The target is the ribosome silencing factor of Acinetobacter, a protein that binds the large ribosomal subunit and keeps it from joining the small one; the chain used here may be a single domain of it.

Target sequence: MQAITKKQLLELVNAEVDKLIEDDETLVISDVKQEGHIFVFYADDLLNNPERIILAQEIIEKVEPLFRGKYILID

The binder is an antibody Fv, with a heavy chain (HC) and a light chain (LC), each numbered sequentially along the chain shown.

Starting binder: VH: EVQLVESGGGLVKPGGSLKLSCAASGFTFSKNDMSWVRQSPEKRLEWVAEVDSKDGDTYYPDTLTGRFTISRDNAKNTLYLEMTSLRSEDTAMYYCASSDDTTEYWGQGTLVTVSA VL: DIVMTQSPSSLAVSVGEKVTMSCRSSQSLRGNLEFLYGLAWFQQKPGQSPKMLIYWAFFRASGVPDRFTGSGSGTDFTLTISSVQAEDLAVYYCKQYLNGRTFGGGTKLEIK

Folding the sequences together gives this model.
Amino acid sequence: MQAITKKQLLELVNAEVDKLIEDDETLVISDVKQEGHIFVFYADDLLNNPERIILAQEIIEKVEPLFRGKYILID
Amino acid sequence: EVQLVESGGGLVKPGGSLKLSCAASGFTFSKNDMSWVRQSPEKRLEWVAEVDSKDGDTYYPDTLTGRFTISRDNAKNTLYLEMTSLRSEDTAMYYCASSDDTTEYWGQGTLVTVSA
Amino acid sequence: DIVMTQSPSSLAVSVGEKVTMSCRSSQSLRGNLEFLYGLAWFQQKPGQSPKMLIYWAFFRASGVPDRFTGSGSGTDFTLTISSVQAEDLAVYYCKQYLNGRTFGGGTKLEIK
Repeated sequence: MQAITKKQLLELVNAEVDKLIEDDETLVISDVKQEGHIFVFYADDLLNNPERIILAQEIIEKVEPLFRGKYILID
Repeated sequence: EVQLVESGGGLVKPGGSLKLSCAASGFTFSKNDMSWVRQSPEKRLEWVAEVDSKDGDTYYPDTLTGRFTISRDNAKNTLYLEMTSLRSEDTAMYYCASSDDTTEYWGQGTLVTVSA
Repeated sequence: DIVMTQSPSSLAVSVGEKVTMSCRSSQSLRGNLEFLYGLAWFQQKPGQSPKMLIYWAFFRASGVPDRFTGSGSGTDFTLTISSVQAEDLAVYYCKQYLNGRTFGGGTKLEIK
């Protein structure tokens, strides 16, 4: 596994998210925590907006596997 | 209205086979994941098979591998469960279920009784 | 397999009382996105098939009264009925769908 900062990981993750969202969609991953080999992602304004949660879940299902087991957060 | 109607249940001897059907209407069948869930006489619920909408991939619990086969026919809006080598512990009400991210519908069930 | 344990196995309350019931998983049900846990709650009234009440641990399914609330995190989850009605007589099941699908043993709610 490669060491990475939260800032660096978020930049990589959001680059992948940007490839997947459509022009009329917005999603920015604002934070990440590591639990073992998996990452838990955070985005603003999700809690009371089910349509945004559905979008975020669809995107993250495609994105998280690209990073799982490859990095260790150092901060 | 969403409807899921199971059929094909009945009485069968141990070692026998049955094929269940679930006729679906009131939604876009091809867009939903479809599953079979059974409920024992003791009211325990057990997921027995799933076929996804995306690739048609099938999934089974480890405890049931090899005896049950799920399939779907999107042209007929019909889900199937082929059961072989049936045992008394397979006696249950078999429900068809349809799900997307936020919704899950269940049929009324079809009873399978495996008894000598 | 992820084992789901519900408690209590049964309880009886009067109309208007608050009810809580518990569901515990053998492994964390946290998904890869904040607020998402692979847990659902189902209601099965006598003679009926199960009906989904709560998905992703916290979100009410369409048409479900707001007296039903899901809460919890990680491995410990609660279904709360804030003011029980006569029509709430049912068995309540939790289901994990993070990895495979596993149901709890159910909590039978009776109305005194």

Structures and binding outcomes alike are computed from modelled complexes, not measured.

The site on the target combines a strand region, from Glu35 to Tyr42, with a helical face that runs from Pro50 to Glu64, and the loop residues Ala43, Leu46 and Leu47 lie between them. It is largely greasy, with Ile53, Ile54, Ala56 and Ile60 on the helices and Val40 and Phe41 on the strands, but the acidic residues Glu35, Glu58, Glu61 and Glu64 sit among these. In the starting model the long CDR-L1 loop of LC makes most of the contacts, CDR-L2 adds two aromatic residues, and CDR-H3 of HC reaches Ile54 and Glu58. Each round below tests one or two replacements on the baseline, the best design so far.

The first round makes the replacement L33N in CDR-L1 of LC. In the baseline, LC Leu33 sits against target Phe41, Leu46, Ala56 and Gln57. For the L33N variant, binding to the target probably deteriorates, and by a wide margin, so the baseline stands. The model finds no dependable placement for Asn33. A likely reason is that a polar amide is poorly suited to a pocket lined mainly by nonpolar side chains.

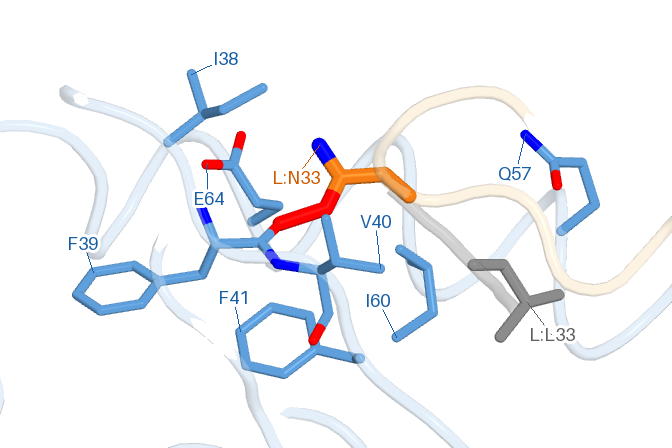
Close-up of LC L33N with target residues Ile38, Phe39, Val40, Phe41, Gln57, Ile60 and Glu64; the old side chain is gray, the new one orange and the target blue. In every panel, a dashed line is a polar contact in that particular model; the text counts only contacts that most of the models share.

The second round pairs N32D with F35M, both in CDR-L1 of LC. Asn32 hydrogen-bonds to the backbone of target Phe39, shares a backbone-to-backbone hydrogen bond with Phe41 and rests against Glu64, while LC Phe35 covers Leu47. For the N32D, F35M variant, the predicted binding affinity declines sharply, and the baseline is kept. Neither new side chain settles into a reliable position. Asp32 would bring a negative charge towards Glu64, which may contribute, though the round does not separate the two replacements.

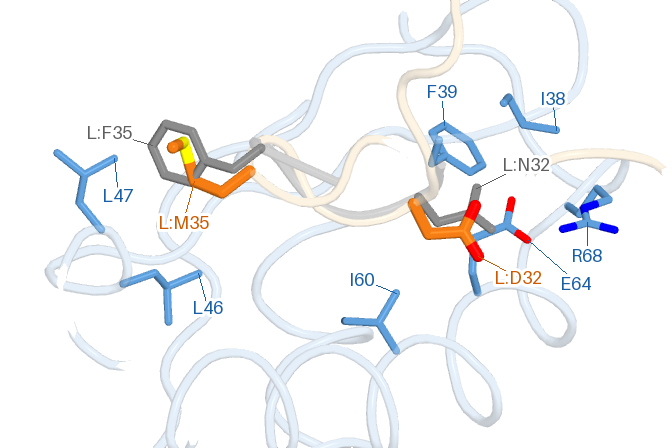
Close-up of LC N32D and F35M with target residues Ile38, Phe39, Leu46, Leu47, Ile60, Glu64 and Arg68.

The third round returns to LC position 32 with N32W and adds E34M. Asn32 has the contacts just described; LC Glu34 shares a backbone-to-backbone hydrogen bond with target Phe41 and lies against Tyr42. Applied to this binder, N32W with E34M is predicted to be strongly detrimental to binding the target, and the baseline is unchanged. The model places neither residue with confidence. Trp is much larger than Asn and may not fit the space available, but the share of E34M in the loss is unknown.

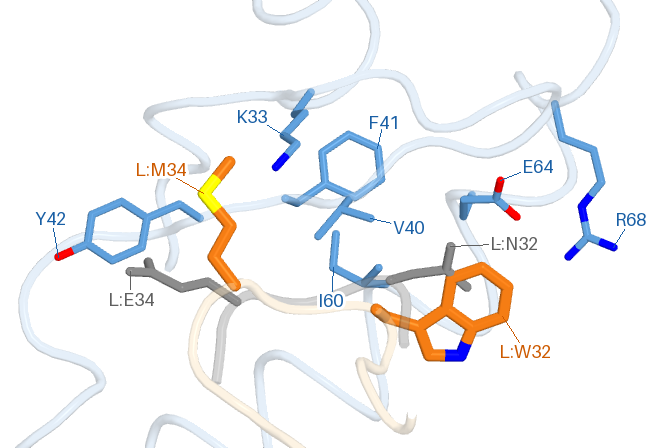
Close-up of LC N32W and E34M with target residues Lys33, Val40, Phe41, Tyr42, Ile60, Glu64 and Arg68.

The fourth round combines R30V and F35M in LC. Arg30 forms a salt bridge with target Glu35 and covers Val40; Phe35 covers Leu47. Adding R30V and F35M to the binder should make binding no different, by prediction, and the pair is not carried forward. Val30 keeps only slight contact with Glu35 and Val40, whereas Met35 still covers Leu47. Elsewhere LC Glu34 gains a salt bridge with target Lys33 and LC Phe59 gains contact with Leu47, which may offset the lost salt bridge.

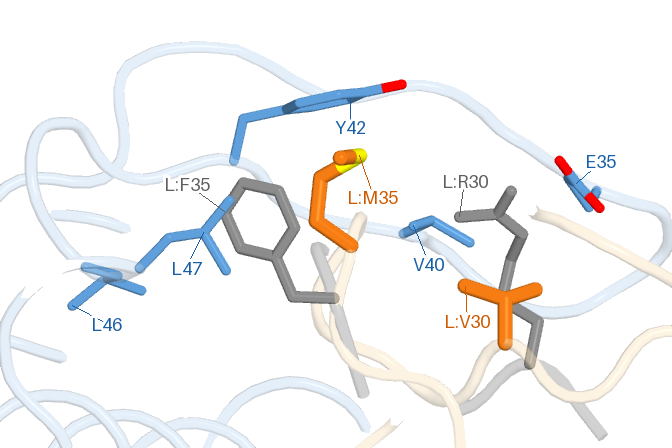
Close-up of LC R30V and F35M with target residues Glu35, Val40, Tyr42, Leu46 and Leu47.

The fifth round makes a single replacement in CDR-L2, W56L. LC Trp56 lies across target Ile53 and Ile54. Carrying W56L, the binder forms a modelled interaction with the target that is weaker than that of the baseline, which therefore remains. Leu56 has no trustworthy placement in the model. Leu is nonpolar too, so the loss more likely reflects the smaller surface it can offer the two isoleucines.

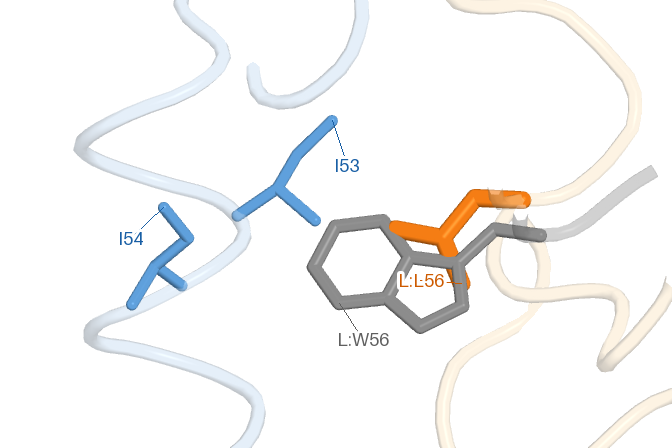
Close-up of LC W56L with target residues Ile53 and Ile54.

The sixth round pairs L33F with E34D in LC. Leu33 contacts target Phe41, Leu46, Ala56 and Gln57, and Glu34 contacts Phe41 and Tyr42 as before. Summary for L33F with E34D: a large predicted setback, with the baseline retained. Neither residue is confidently positioned. Phe33 is nonpolar but bulkier than Leu, so size may be the difficulty there; the effect of the shorter Asp34 cannot be separated from it.

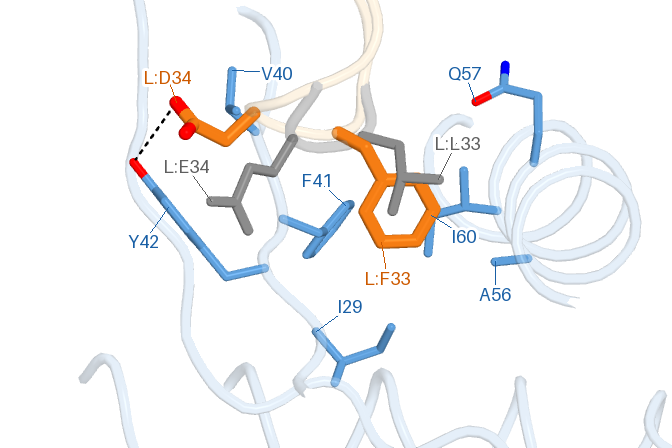
Close-up of LC L33F and E34D with target residues Ile29, Val40, Phe41, Tyr42, Ala56, Gln57 and Ile60.

The seventh round replaces two aromatic residues of LC, with F35W in CDR-L1 and F59N in CDR-L2. Phe35 covers target Leu47, and Phe59 covers Ile53. For the F35W, F59N variant, binding to the target probably deteriorates greatly, and the baseline stays in place. The model is unsure of both new side chains. Asn59 gives up a greasy surface next to Ile53, a plausible part of the loss, but the pair is tested only together.

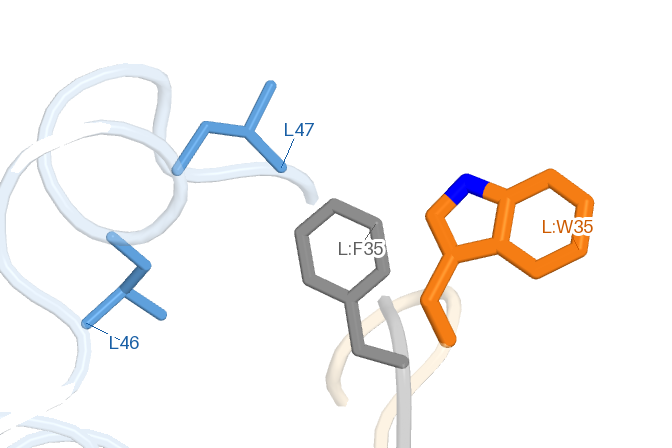
Close-up of LC F35W with target residues Leu46 and Leu47.

The eighth round spans both chains, with T102L in CDR-H3 of HC and N32Y in LC. HC Thr102 touches target Ile54, and LC Asn32 holds its hydrogen bonds to Phe39 and Phe41 and its contact with Glu64. For the T102L, N32Y variant, the predicted binding affinity declines, and the baseline is not replaced. Neither position is modelled reliably. Tyr32, like Trp before it, is far bulkier than Asn, which may matter, but T102L could equally be involved.

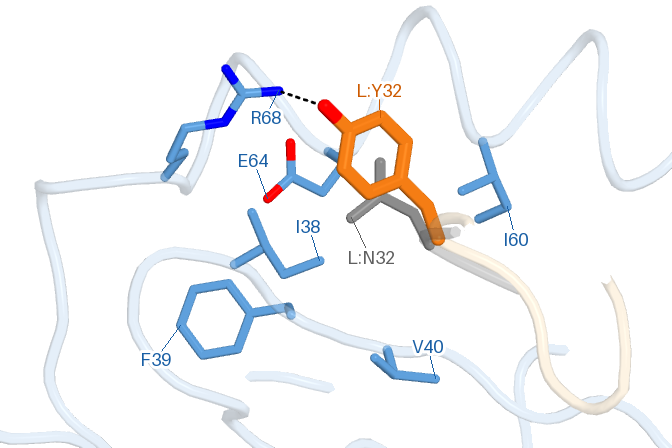
Close-up of LC N32Y with target residues Ile38, Phe39, Val40, Ile60, Glu64 and Arg68.

The ninth round pairs F59Y in CDR-L2 with Y97T in CDR-L3, both in LC. Phe59 covers target Ile53, while Tyr97 has no steady contact with the target. Applied to this binder, F59Y with Y97T is predicted to be beneficial for binding the target, and both replacements enter the baseline. Tyr59 keeps Ile53 and adds a hydrogen bond to the backbone of Leu47; Thr97 still makes no steady contact. The new hydrogen bond may help, but the contacts do not settle how the gain divides between the two.

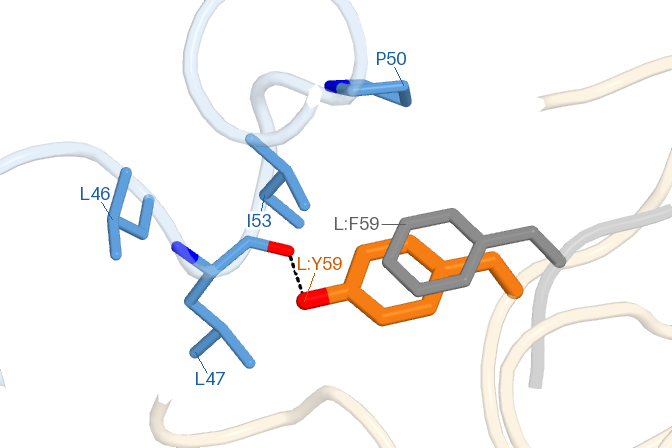
Close-up of LC F59Y with target residues Leu46, Leu47, Pro50 and Ile53.

The tenth round tests G31T together with Y59F, which restores the starting residue at LC position 59. Gly31 only grazes target Ile38 and Val40, and Tyr59 holds Ile53 and the backbone of Leu47. Adding G31T and Y59F to the binder should make binding no different, by prediction, and the baseline keeps Gly31 and Tyr59. Thr31 grazes Val40 alone, and Phe59 retains Ile53 but loses the hydrogen bond. That bond may therefore count for little, unless G31T compensates for its absence.

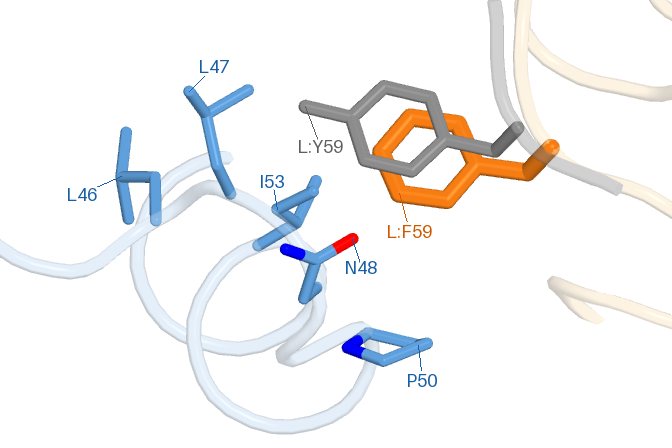
Close-up of LC Y59F with target residues Leu46, Leu47, Asn48, Pro50 and Ile53.

The eleventh round changes neighbouring CDR-L1 residues of LC, N32L and L33I. Asn32 still makes its hydrogen bonds to target Phe39 and Phe41 and its contact with Glu64; Leu33 now lies against Phe41, Ala56, Gln57 and Ile60. Carrying N32L and L33I, the binder forms a modelled interaction with the target that is stronger than that of the baseline, and the pair is carried forward. Leu32 keeps the backbone hydrogen bond with Phe41 and contacts Ile38, Ile60 and Glu64, while Ile33 holds Ala56, Gln57 and Ile60. LC Arg30 also gains a hydrogen bond to Tyr42. Greasy contact with Ile38 and Ile60 probably outweighs the lost side-chain hydrogen bond to Phe39, though the pair is not separated.

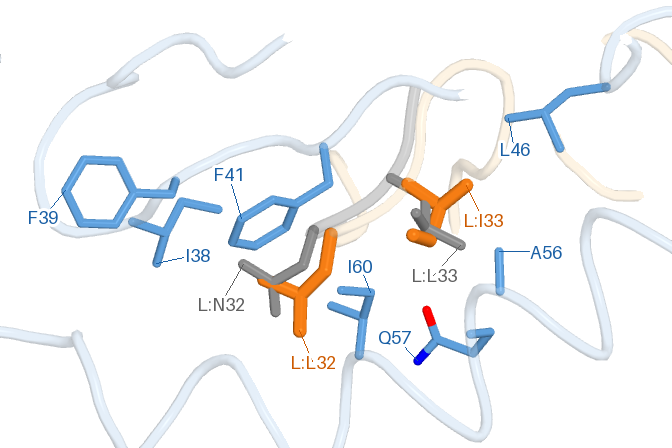
Close-up of LC N32L and L33I with target residues Ile38, Phe39, Phe41, Leu46, Ala56, Gln57 and Ile60.

The twelfth round makes one replacement in CDR-H3, D101K. HC Asp101 contacts target Ile54, and in the starting model it also lies close to Glu58, which has the same charge. Summary for D101K: a predicted improvement, and Lys101 joins the baseline. The listed contact, with Ile54, is the same before and after. The likely reason is charge, since a positive side chain near Glu58 replaces a negative one.

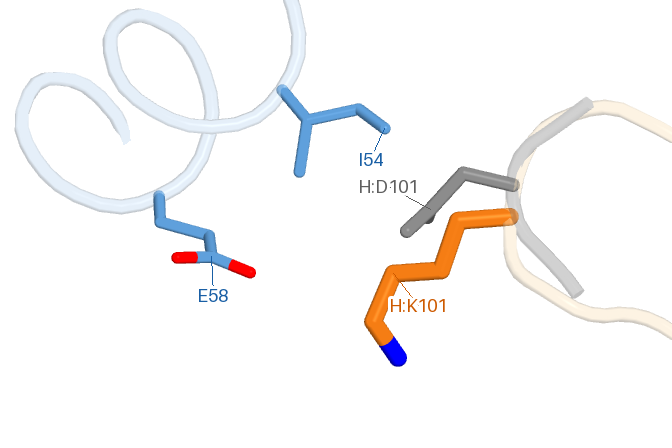
Close-up of HC D101K with target residues Ile54 and Glu58.

The thirteenth round pairs L32I with E34D in LC. Leu32 shares the backbone hydrogen bond with target Phe41 and covers Ile60 and Glu64; Glu34 also pairs with Phe41 through the backbone and lies against Tyr42. For the L32I, E34D variant, binding to the target probably deteriorates severely, and the baseline is untouched. Yet Ile32 keeps its contacts and adds Glu61, and Asp34 gains a salt bridge with Lys33 and a hydrogen bond to Tyr42. Elsewhere LC Arg30 loses its hydrogen bond to Tyr42 and comes near the like-charged Lys33, and LC Leu36 loses Gln57. These shifts hardly explain so large a drop.

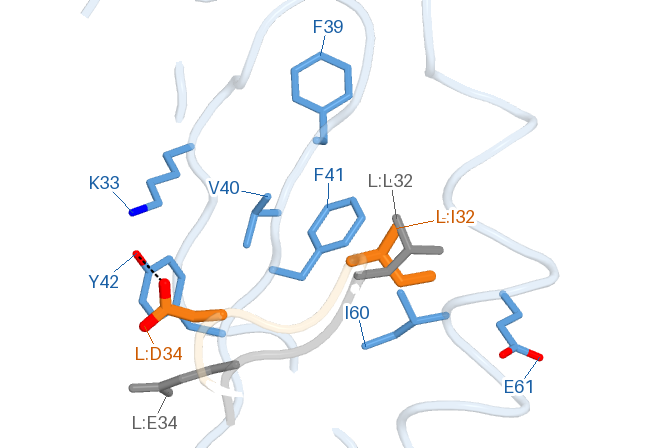
Close-up of LC L32I and E34D with target residues Lys33, Phe39, Val40, Phe41, Tyr42, Ile60 and Glu61.

The fourteenth round makes the single replacement R30K in LC. Arg30 forms a salt bridge with target Glu35, covers Val40 and hydrogen-bonds to Tyr42. For the R30K variant, the predicted binding affinity declines steeply, and Arg30 stays in the baseline. The model gives Lys30 no dependable position. Because Lys keeps the positive charge, charge alone does not account for the result, and the contacts offer no clear explanation.

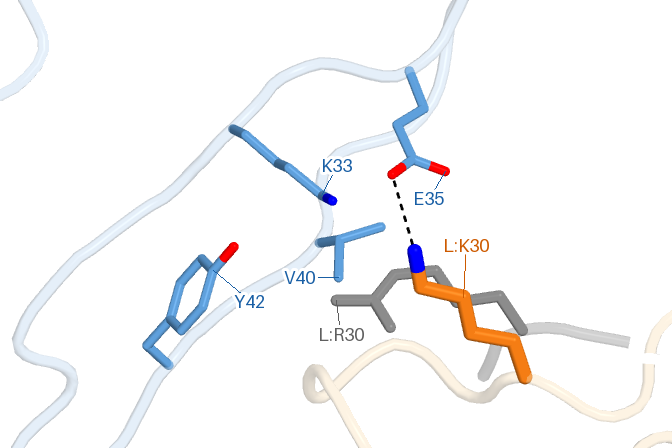
Close-up of LC R30K with target residues Lys33, Glu35, Val40 and Tyr42.

The fifteenth round makes the replacement Y59R in CDR-L2 of LC. Tyr59 hydrogen-bonds to the backbone of target Leu47 and covers Leu47 and Ile53. Applied to this binder, Y59R is predicted to be beneficial for binding the target, and Arg59 enters the baseline. Arg59 keeps the hydrogen bond but gives up the greasy contacts. Elsewhere LC Leu32 gains a backbone hydrogen bond to Gln57 and contact with Glu61, and LC Ile33 regains Phe41. These gains may outweigh the loss, although the contacts do not show how Arg59 brings them about.

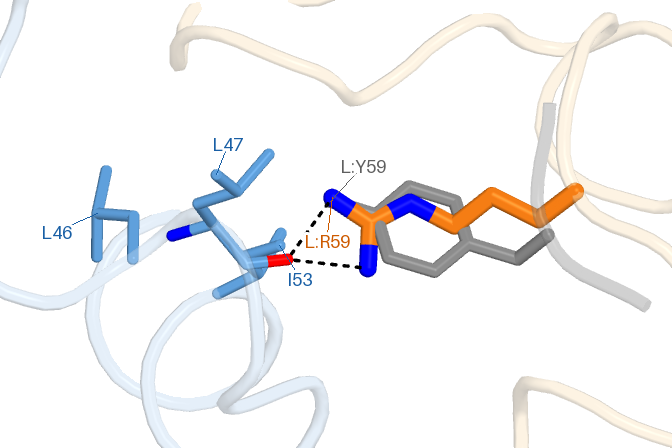
Close-up of LC Y59R with target residues Leu46, Leu47 and Ile53.

The best design overall is this last baseline, which carries N32L, L33I, F59R and Y97T in LC and D101K in HC relative to the start. Its predicted binding is far better than that of the starting binder, and in its confidently modelled interface HC Lys101 forms a salt bridge with target Glu58.

Final binder: VH: EVQLVESGGGLVKPGGSLKLSCAASGFTFSKNDMSWVRQSPEKRLEWVAEVDSKDGDTYYPDTLTGRFTISRDNAKNTLYLEMTSLRSEDTAMYYCASSDKTTEYWGQGTLVTVSA VL: DIVMTQSPSSLAVSVGEKVTMSCRSSQSLRGLIEFLYGLAWFQQKPGQSPKMLIYWAFRRASGVPDRFTGSGSGTDFTLTISSVQAEDLAVYYCKQTLNGRTFGGGTKLEIK

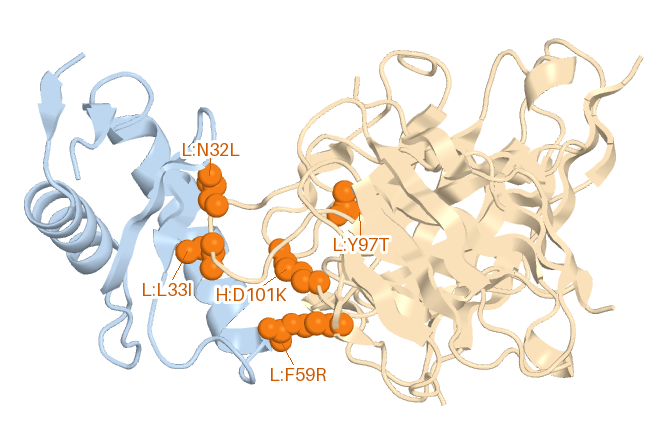
The whole final complex, with the target pale blue, the binder pale orange and the side chains that differ from the start shown as orange spheres.

Taken together, the predictions favor a binder that meets this target mainly through CDR-L1 of LC. Position 33 wants a medium-sized nonpolar side chain against Phe41, Ala56, Gln57 and Ile60: Leu and Ile serve, Asn alone does badly, and Phe fails in a pair. Position 32 does well as Leu beside Ile60 and Glu64, while Asp, Trp, Tyr and Ile all appear in losing pairs, so their own effects stay uncertain. Glu34 is best left alone, since every pair that alters it is much worse, though none isolates it. Arg30 suits Glu35 in the final setting, where Lys is costly, even though Val with F35M is tolerated in the starting one. Position 35 accepts Phe and, in that same pair, Met; Trp is in doubt. In CDR-L2, Trp56 should remain as a broad aromatic surface over Ile53 and Ile54, and position 59 favors Arg over Tyr, with Asn doubtful. In CDR-H3, a positive residue at HC position 101 suits Glu58 better than a negative one. The general advice is to match the greasy helix face with nonpolar side chains of moderate size, to place positive charge near the glutamates, and to avoid polar replacements in the nonpolar pocket.